The target was a PPOX class F420-dependent oxidoreductase of the TIGR03667 family, from Chloroflexota. The sequence used may represent a single domain of the protein.

Target sequence: MPLLHVYDDRCLQCRWRRDSSEGCGGDRGREDENNCMIDFNSKLGRLAKKHIKSEYFIWLTTVDSTGTPQPRPVWFVWEDDSFLMYSQAKAHKLKHIQRNPQVALHFNTEDDLGEERIIIFSGEAKIDEHCPPAEKNRAYMKKYKSGIARLGATPEQFGNEYSVAVRITPTKLRG

The site spanned helices, strands and loops of the target. One part was largely polar, with D64, Q70, R72, Q88, H92, K93 and H96. Another held the aromatic residues Y56, F57, W75 and Y144, along with a helical stretch bearing R150 and L151.

The binder was an 80-residue minibinder that met this site with its second and fourth helices.

Starting design: MDRKKKKLKELRVALAESPNFSADEAKRIANSLEKMIDEGTLSEETLEKILRHARQSVEEKDEYFREMIKDSLPTVILMA

A model of the two together, with the target as the first chain:
């Protein structure tokens, strides 16, 4: 049961509590209970994890100051049960997130085999000031070092340009 | 004449004119793409896509859509 236990006992215990009649009670923060609600072991959850592992970009939709959704593709890694991306400091998407942290994420609807898949997350985005810079994130560099080179940048140049870490915690999954 | 090198010259102009890129960033991207052309690892089709994105960023007046175009370019280049 190695995965039991990254979460608060309430996330996995929410699942077994339905089976065992124990409630998700107590004075625990409601964010912990919301994080329990995505079952990554369901059919849709496993499909989503497959795409999280295989896809090189995801569409991030933020809400601007007029309430208009603004989509764009972003590079990402999955860590700590969340999406992690790096942004330029003056990007409008950071201003959107700071004003309204509610975001959507979705993959393209066709995989490499031509099969259509619908995988959509609702999530909450925040700036994570404690993440290492991109060039010191091993998973990120493993995934993107060739793309960074194609941009004509060293890892350090990329990290200086894309200096703001954004962490997006998914709260709902649809497909 | 090399069609790719002709398109690369057009791309250098578009990147330099675009509000999306600093002069240093524009030069680095163009130099990297030239190296890929010289090595035979950049198709004309992919170079056309990159040029289209750069030109759109020059023409686009909506700042949020222009940012979306900028955010797309690393992915276009990565997926080349």
């Amino acid at each position: 049961m190695p995965l039991l236990h990254v979460y608060d006992d309430r996330c996995l215990q929410c699942r077994w509590r339905r089976d065992s009649s124990e409630g998700c009670g107590g004075d625990r923060g409601r964010e912990d209970e919301n994080n329990c609600m995505i079952d990554f072991n369901s059919k849709l959850g496993r499909l989503a994890k497959k795409h999280i592992k295989s896809e090189y970009f995801i569409w991030l939709t933020t809400v601007d100051s007029t309430g208009t959704p603004q989509p764009r593709p972003v590079w990402f890694v999955w860590e700590d049960d969340s999406f992690l991306m790096y942004s330029q400091a003056k990007a409008h998407k950071l201003k959107h997130i700071q004003r309204n942290p509610q975001v959507a994420l979705h993959f393209n609807t066709e995989d490499d085999l031509g099969e259509e898949r619908i995988i959509i997350f609702s999530g909450e985005a925040k700036i994570d000031e404690h993440c290492p810079p991109a060039e010191k994130n091993r998973a990120y560099m493993k995934k993107y070092k060739s793309g960074i080179a194609r941009l004509g940048a060293t890892p350090e140049q990329f990290g200086n340009e894309y200096s703001v870490a954004v962490r997006i915690t998914p709260t709902k999954l649809r497909g | 004449m090399d069609r790719k090198k002709k398109k690369l010259k057009e791309l250098r102009v578009a990147l330099a004119e675009s509000p999306n890129f600093s002069a240093d960033e524009a030069k680095r991207i163009a130099n990297s793409l030239e190296k890929m052309i010289d090595e035979g690892t950049l198709s004309e089709e992919t170079l056309e896509k990159i040029l289209r994105h750069a030109r759109q960023s020059v023409e686009e007046k909506d700042e949020y859509f222009r940012e979306m175009i900028k955010d797309s370019l690393p992915t276009v280049i990565l997926m080349a």

Every structure and outcome described here was a computational prediction, with no experimental measurement behind it. In each trial, mutations were made in the best binder so far, called the parent sequence, and the variant was compared with it.

## Trial 1: Positions 67 and 68

E67Q/M68I, in the binder's fourth helix, was predicted to be very harmful. In the parent sequence, E67 lay against target A91 and H92 and hydrogen bonded to the backbone of H92 and K93. Q67 kept only the packing on H92. I68 touched target Q70 where methionine had touched R72, and binder T75 lost its hydrogen bond to target W75.

Backbone NH groups at the start of a helix welcome a negative charge, so a neutral amide may have been a poor substitute at target H92 and K93. The share due to M68I could not be separated.

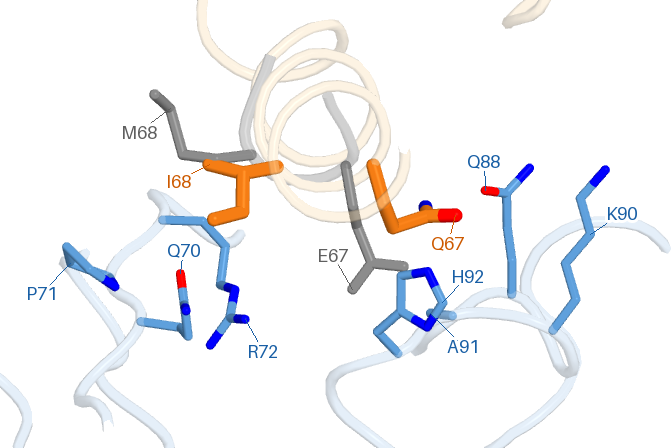
E67Q/M68I near target Q70, R72, A91 and H92, with old side chains in gray, new ones in orange and target residues in blue. Throughout, dashed lines are the polar contacts of just the one model drawn; some don't hold up in repeat predictions, and the text doesn't count them.

## Trial 2: Positions 63 and 67

The double mutation E63L/E67D was also predicted to be strongly harmful. Binder E63 had rested on target H92, which leucine hardly reached. D67 hydrogen bonded to both the backbone and the side chain of H92, but lost A91 and the bond to the K93 backbone. Aspartate has the charge of glutamate with one methylene less, which suggested that reach might matter too.

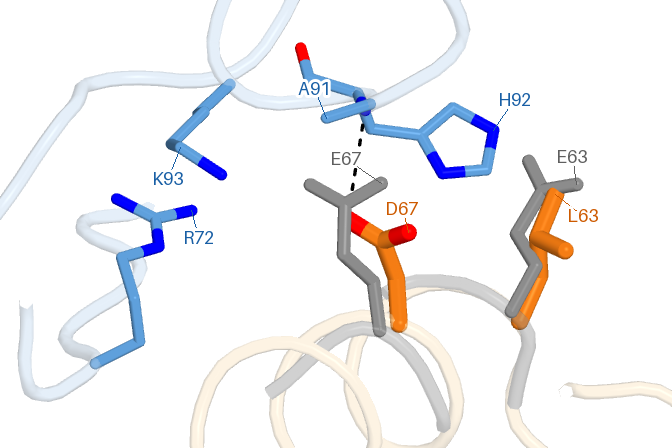
E63L/E67D beside target R72, A91, H92 and K93.

## Trial 3: Positions 67 and 78

For E67Q/L78E, the predicted effect was severely harmful. No reliable binding pose emerged, so only the old contacts offered clues. Binder L78 had nestled against target Y56, W75 and Y144, and a carboxylate among these rings would probably be costly to strip of water. The variant also lacked the charge at binder position 67, so either mutation could have been responsible.

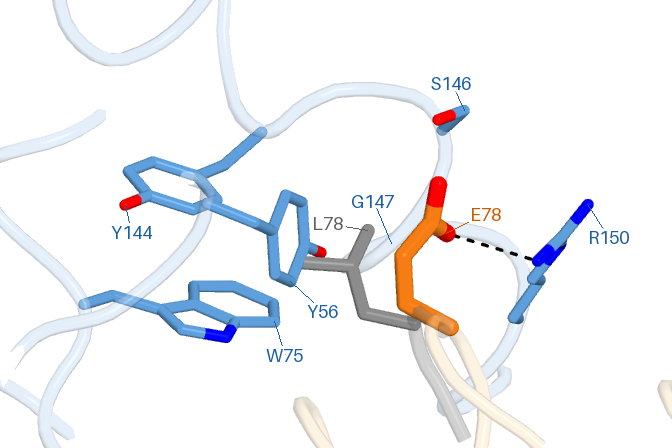
L78E with target Y56, W75, Y144, G147 and R150.

## Trial 4: Positions 67 and 71

E67N/D71F was predicted to be highly harmful, and the binder could not be placed with confidence. Binder D71 had formed salt bridges with target R72 and K93, which phenylalanine cannot do. Asparagine at 67 was both shorter than glutamate and neutral. Together the mutations removed neighboring negative charges from a helix facing a basic patch, a plausible reason for the loss.

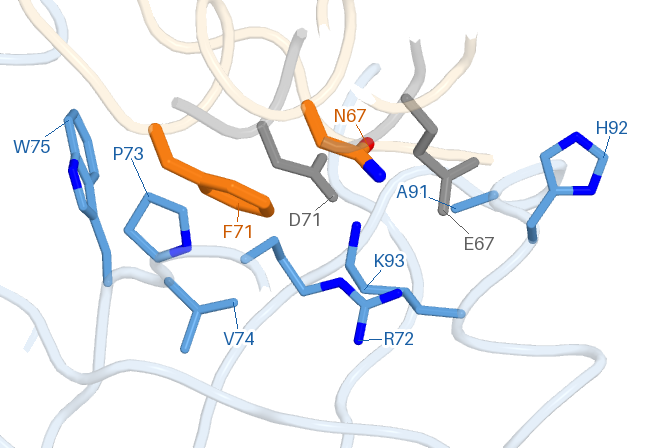
E67N/D71F near target R72, P73, H92 and K93, with the variant laid onto the earlier pose.

## Trial 5: Positions 28 and 64

Combining R28W in the second helix with Y64I in the fourth was predicted to be very harmful. Binder R28 had lain on target G152, and binder Y64 on target D64, Q70, H92 and H96. Tryptophan removed a positive charge near target E161, while isoleucine offered no polar group to the histidines. With no dependable pose for the variant, these remained possible explanations only.

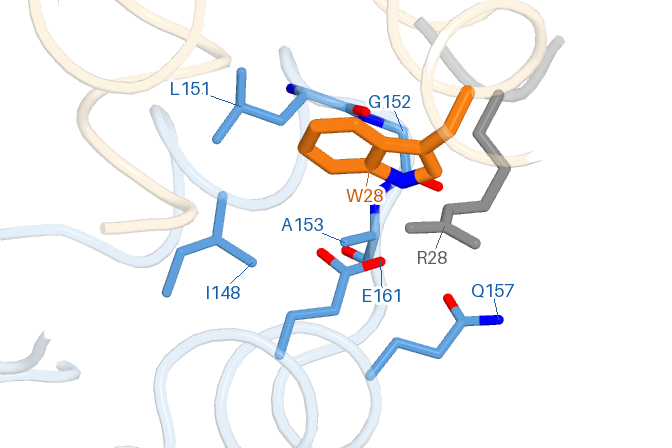
R28W near target L151, G152, A153, Q157 and E161, with the variant superimposed on the earlier pose.

## Trial 6: Positions 67 and 68

E67D/M68N was predicted to be harmful, though less so than the preceding variants. D67 again held on to target H92 and its backbone while losing A91 and K93. N68 replaced methionine's packing on target R72 with hydrogen bonds to Q70 and R72, and binder Y64 lost touch with target Q70 and H96. The new hydrogen bonds apparently did not make up for what was given away.

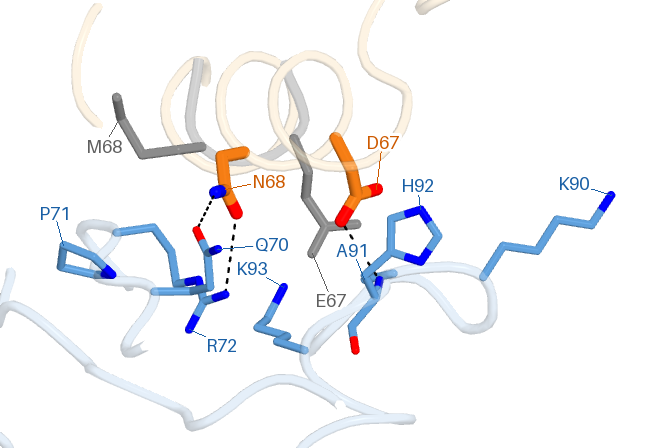
E67D/M68N alongside target Q70, R72, A91, H92 and K93.

## Trial 7: Positions 63, 67 and 70

The prediction for E63L/E67Q/K70R was strongly harmful, with no trustworthy pose. K70R preserved the charge of a binder residue that had hydrogen bonded to target Q88, although it altered the shape. The other mutations removed both glutamates that had faced target H92. That seemed the larger chemical change, but the trial could not apportion the effect.

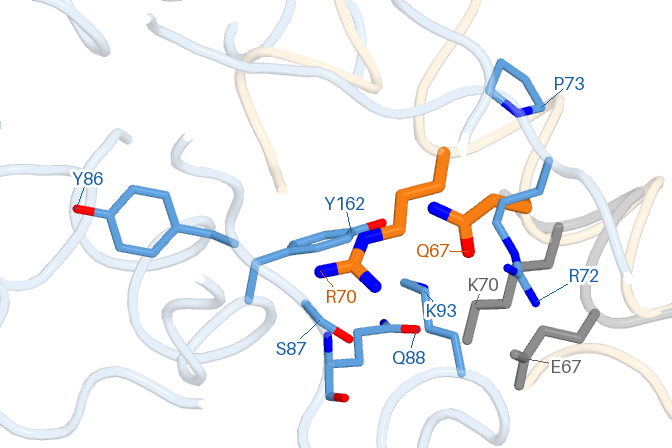
E67Q and K70R near target R72, Q88, K93 and Y162, with the variant placed on the earlier pose.

## Trial 8: Positions 67, 77 and 78

E67R/I77D/L78A was predicted to be severely harmful and gave no convincing complex. Arginine reversed the charge of binder E67 next to target K93. Aspartate replaced binder I77, which had packed on target R150, and alanine removed most of the side chain that had reached target Y56, W75 and Y144. Both ends of the fourth helix's contact surface were probably weakened at once.

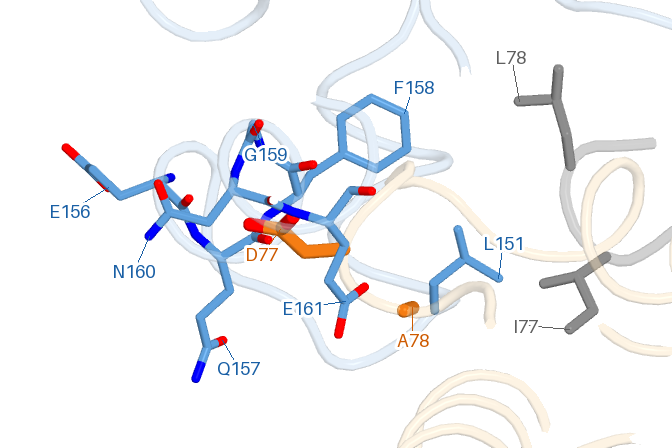
I77D and L78A with target L151, Q157, F158 and E161, the variant overlaid on the earlier pose.

## Trial 9: Positions 25 and 78

E25D/L78K, too, was predicted to be very harmful. Binder D25 remained close to the like charge of target E161, as E25 had been. K78 kept contact with target Y56 but lost W75, Y144 and the hydrogen bond from its backbone to R150. Binder T75 also lost its bond to target W75. The lost contacts pointed toward the lysine, whose charged tip presumably suited the aromatic pocket poorly.

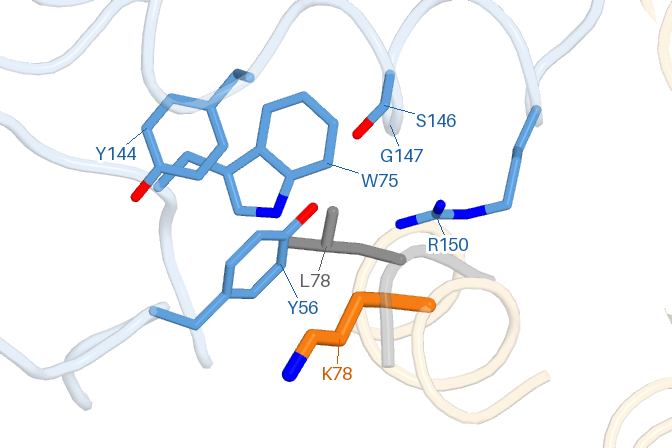
L78K with target Y56, W75, Y144 and R150.

## Trial 10: Positions 63 and 67

Introducing E63L/E67M was predicted to be highly harmful, and the binding pose was left uncertain. Methionine roughly matches glutamate in length but is a poor hydrogen bond acceptor. It was therefore unlikely to reproduce the bonds from binder E67 to the backbone of target H92 and K93. Leucine meanwhile removed the other carboxylate beside H92.

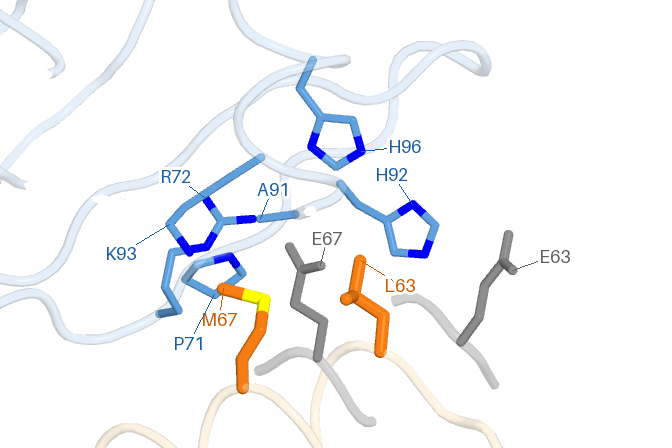
E63L/E67M near target A91, H92, K93 and H96, with the variant laid onto the earlier pose.

## Trial 11: Positions 63 and 67

E63Q/E67L was predicted to be strongly harmful, again without a credible pose. Glutamine kept binder position 63 polar beside target H92, but leucine at 67 had no side-chain group able to bond to the target backbone. The result was consistent with a need for a carboxylate at 67, although position 63 had lost its charge as well.

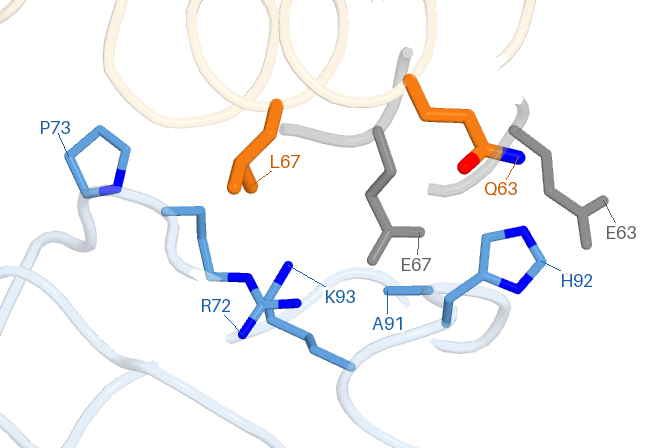
E63Q/E67L beside target R72, A91, H92 and K93, with the variant superimposed on the earlier pose.

## Trial 12: Positions 64 and 78

Y64D/L78M was predicted to be helpful, and the variant became the parent sequence. Where tyrosine had simply packed, binder D64 hydrogen bonded to target H92 and H96, despite lying near the like charge of the target's own D64. Binder M78 retained leucine's contacts with target Y56, W75 and Y144 and its backbone bond to R150, and also reached G147. Binder I77 gained contact with target L151.

A carboxylate is a good partner for histidine, and a flexible, nonpolar methionine can adapt to aromatic rings. Either or both may have produced the gain.

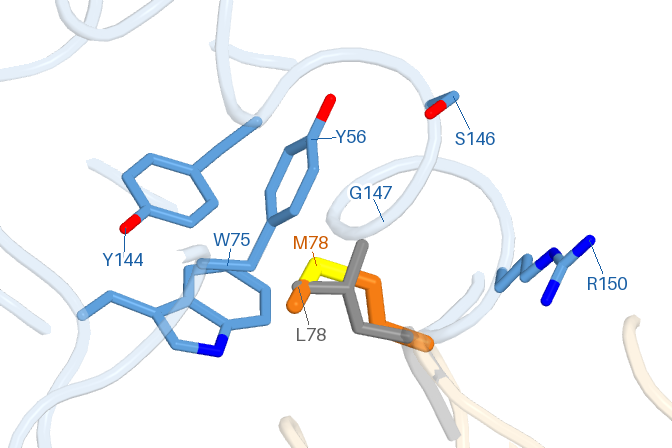
L78M with target Y56, W75, Y144, G147 and R150.

## Trial 13: Positions 32 and 79

Added to the new parent sequence, S32G/M79F was predicted to be helpful and was carried forward. Binder S32 had hydrogen bonded to the backbone of target A149 and R150, which glycine only grazed. However, binder I29 gained a backbone-to-backbone hydrogen bond with target L151, perhaps because the smaller residue let the second helix settle closer.

Binder F79 packed on target Y56 and F57, whereas methionine had only brushed R150. Elsewhere, binder E25 gained a bond to target Q88, and binder I77 lost contact with target L151. Neither mutation could be credited alone.

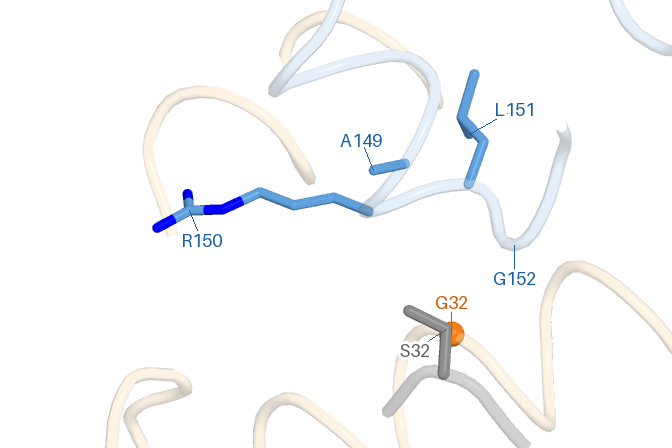
S32G next to target A149, R150, L151 and G152.

## Trial 14: Positions 53, 74 and 79

H53Y/P74V/F79M was predicted to be helpful, giving the next parent sequence. Position 53, in the binder's third helix, had no lasting target contact before or after. V74 kept proline's packing on target L151 but lost W75. The restored M79 touched target Y56 without F57, so phenylalanine was not required there.

Binder D71 gained contact with target P73, I77 regained target L151, and the backbone of A80 bonded to target R150. The D71 salt bridge to target R72, the E25 bond to target Q88 and the packing of binder S72 on target P73 were lost. These exchanges did not clearly explain the gain. Valine restored a backbone NH within the fourth helix, which may have improved its geometry.

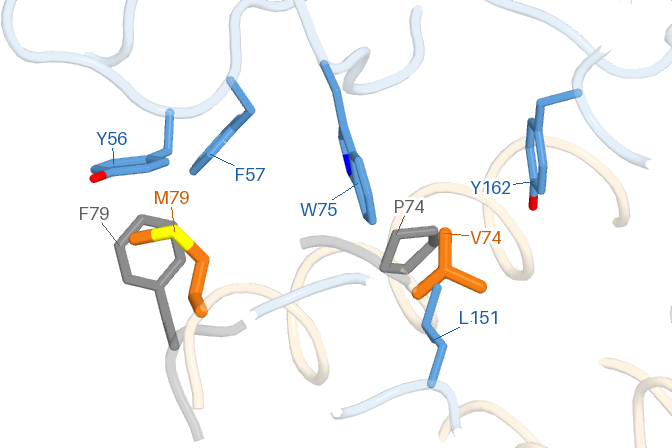
P74V and F79M with target Y56, F57, W75 and L151.

## Trial 15: Positions 25, 64 and 78

E25Q/D64P/M78E was predicted to be very harmful, and the binder adopted a different pose. Q25 removed the like charge near target E161 but made no stable contact. P64 lost the aspartate's packing on target Q70 and hydrogen bond to H96, and may have distorted the helix. E78 formed a salt bridge with target R150 but gave up Y56, W75, Y144 and G147. As in trials 3 and 9, a charge at binder position 78 accompanied a poor outcome.

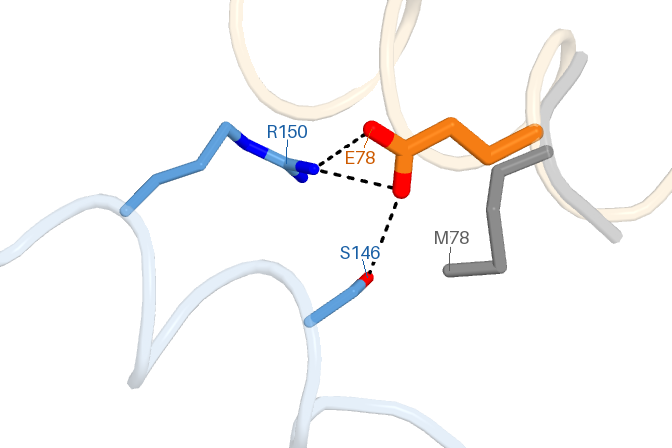
M78E near target S146 and R150, with the old binder laid onto the new pose.

## The resulting design

The best design was that of trial 14, which carried S32G/H53Y/Y64D/P74V/L78M. It was predicted to be much better than the starting design, and its interface was modelled with confidence.

Final sequence: MDRKKKKLKELRVALAESPNFSADEAKRIANGLEKMIDEGTLSEETLEKILRYARQSVEEKDEDFREMIKDSLVTVIMMA

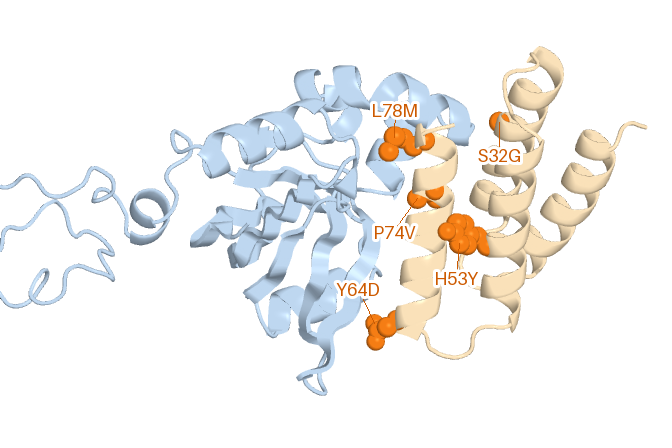
The final complex, with the target in pale blue, the binder in pale orange and side chains that differ from the start as orange spheres.

The predictions favored an acidic face on the binder's fourth helix. E67 bonded to the backbone of target H92 and K93, and both E67 and D71 formed salt bridges with K93. Binder E63 and D64 hydrogen bonded to target H92 and H96, respectively, and K70 to target Q88. Every variant that replaced E67 fared worse, even with aspartate, although each carried other mutations too.

Farther along that helix, the predictions favored uncharged, mostly nonpolar side chains. Binder M78 lay against target Y56, W75, Y144 and G147, V74 and I77 covered target L151, and T75 packed on target F57 and bonded to W75. In the second helix, the favored design had glycine at 32, a backbone bond from I29 to target L151, and a salt bridge from R28 to target E161.

The changes to avoid, on these predictions, were shortening or neutralizing binder E67, stripping the neighboring acidic residues of their charge, and placing a charged or very small side chain at 78.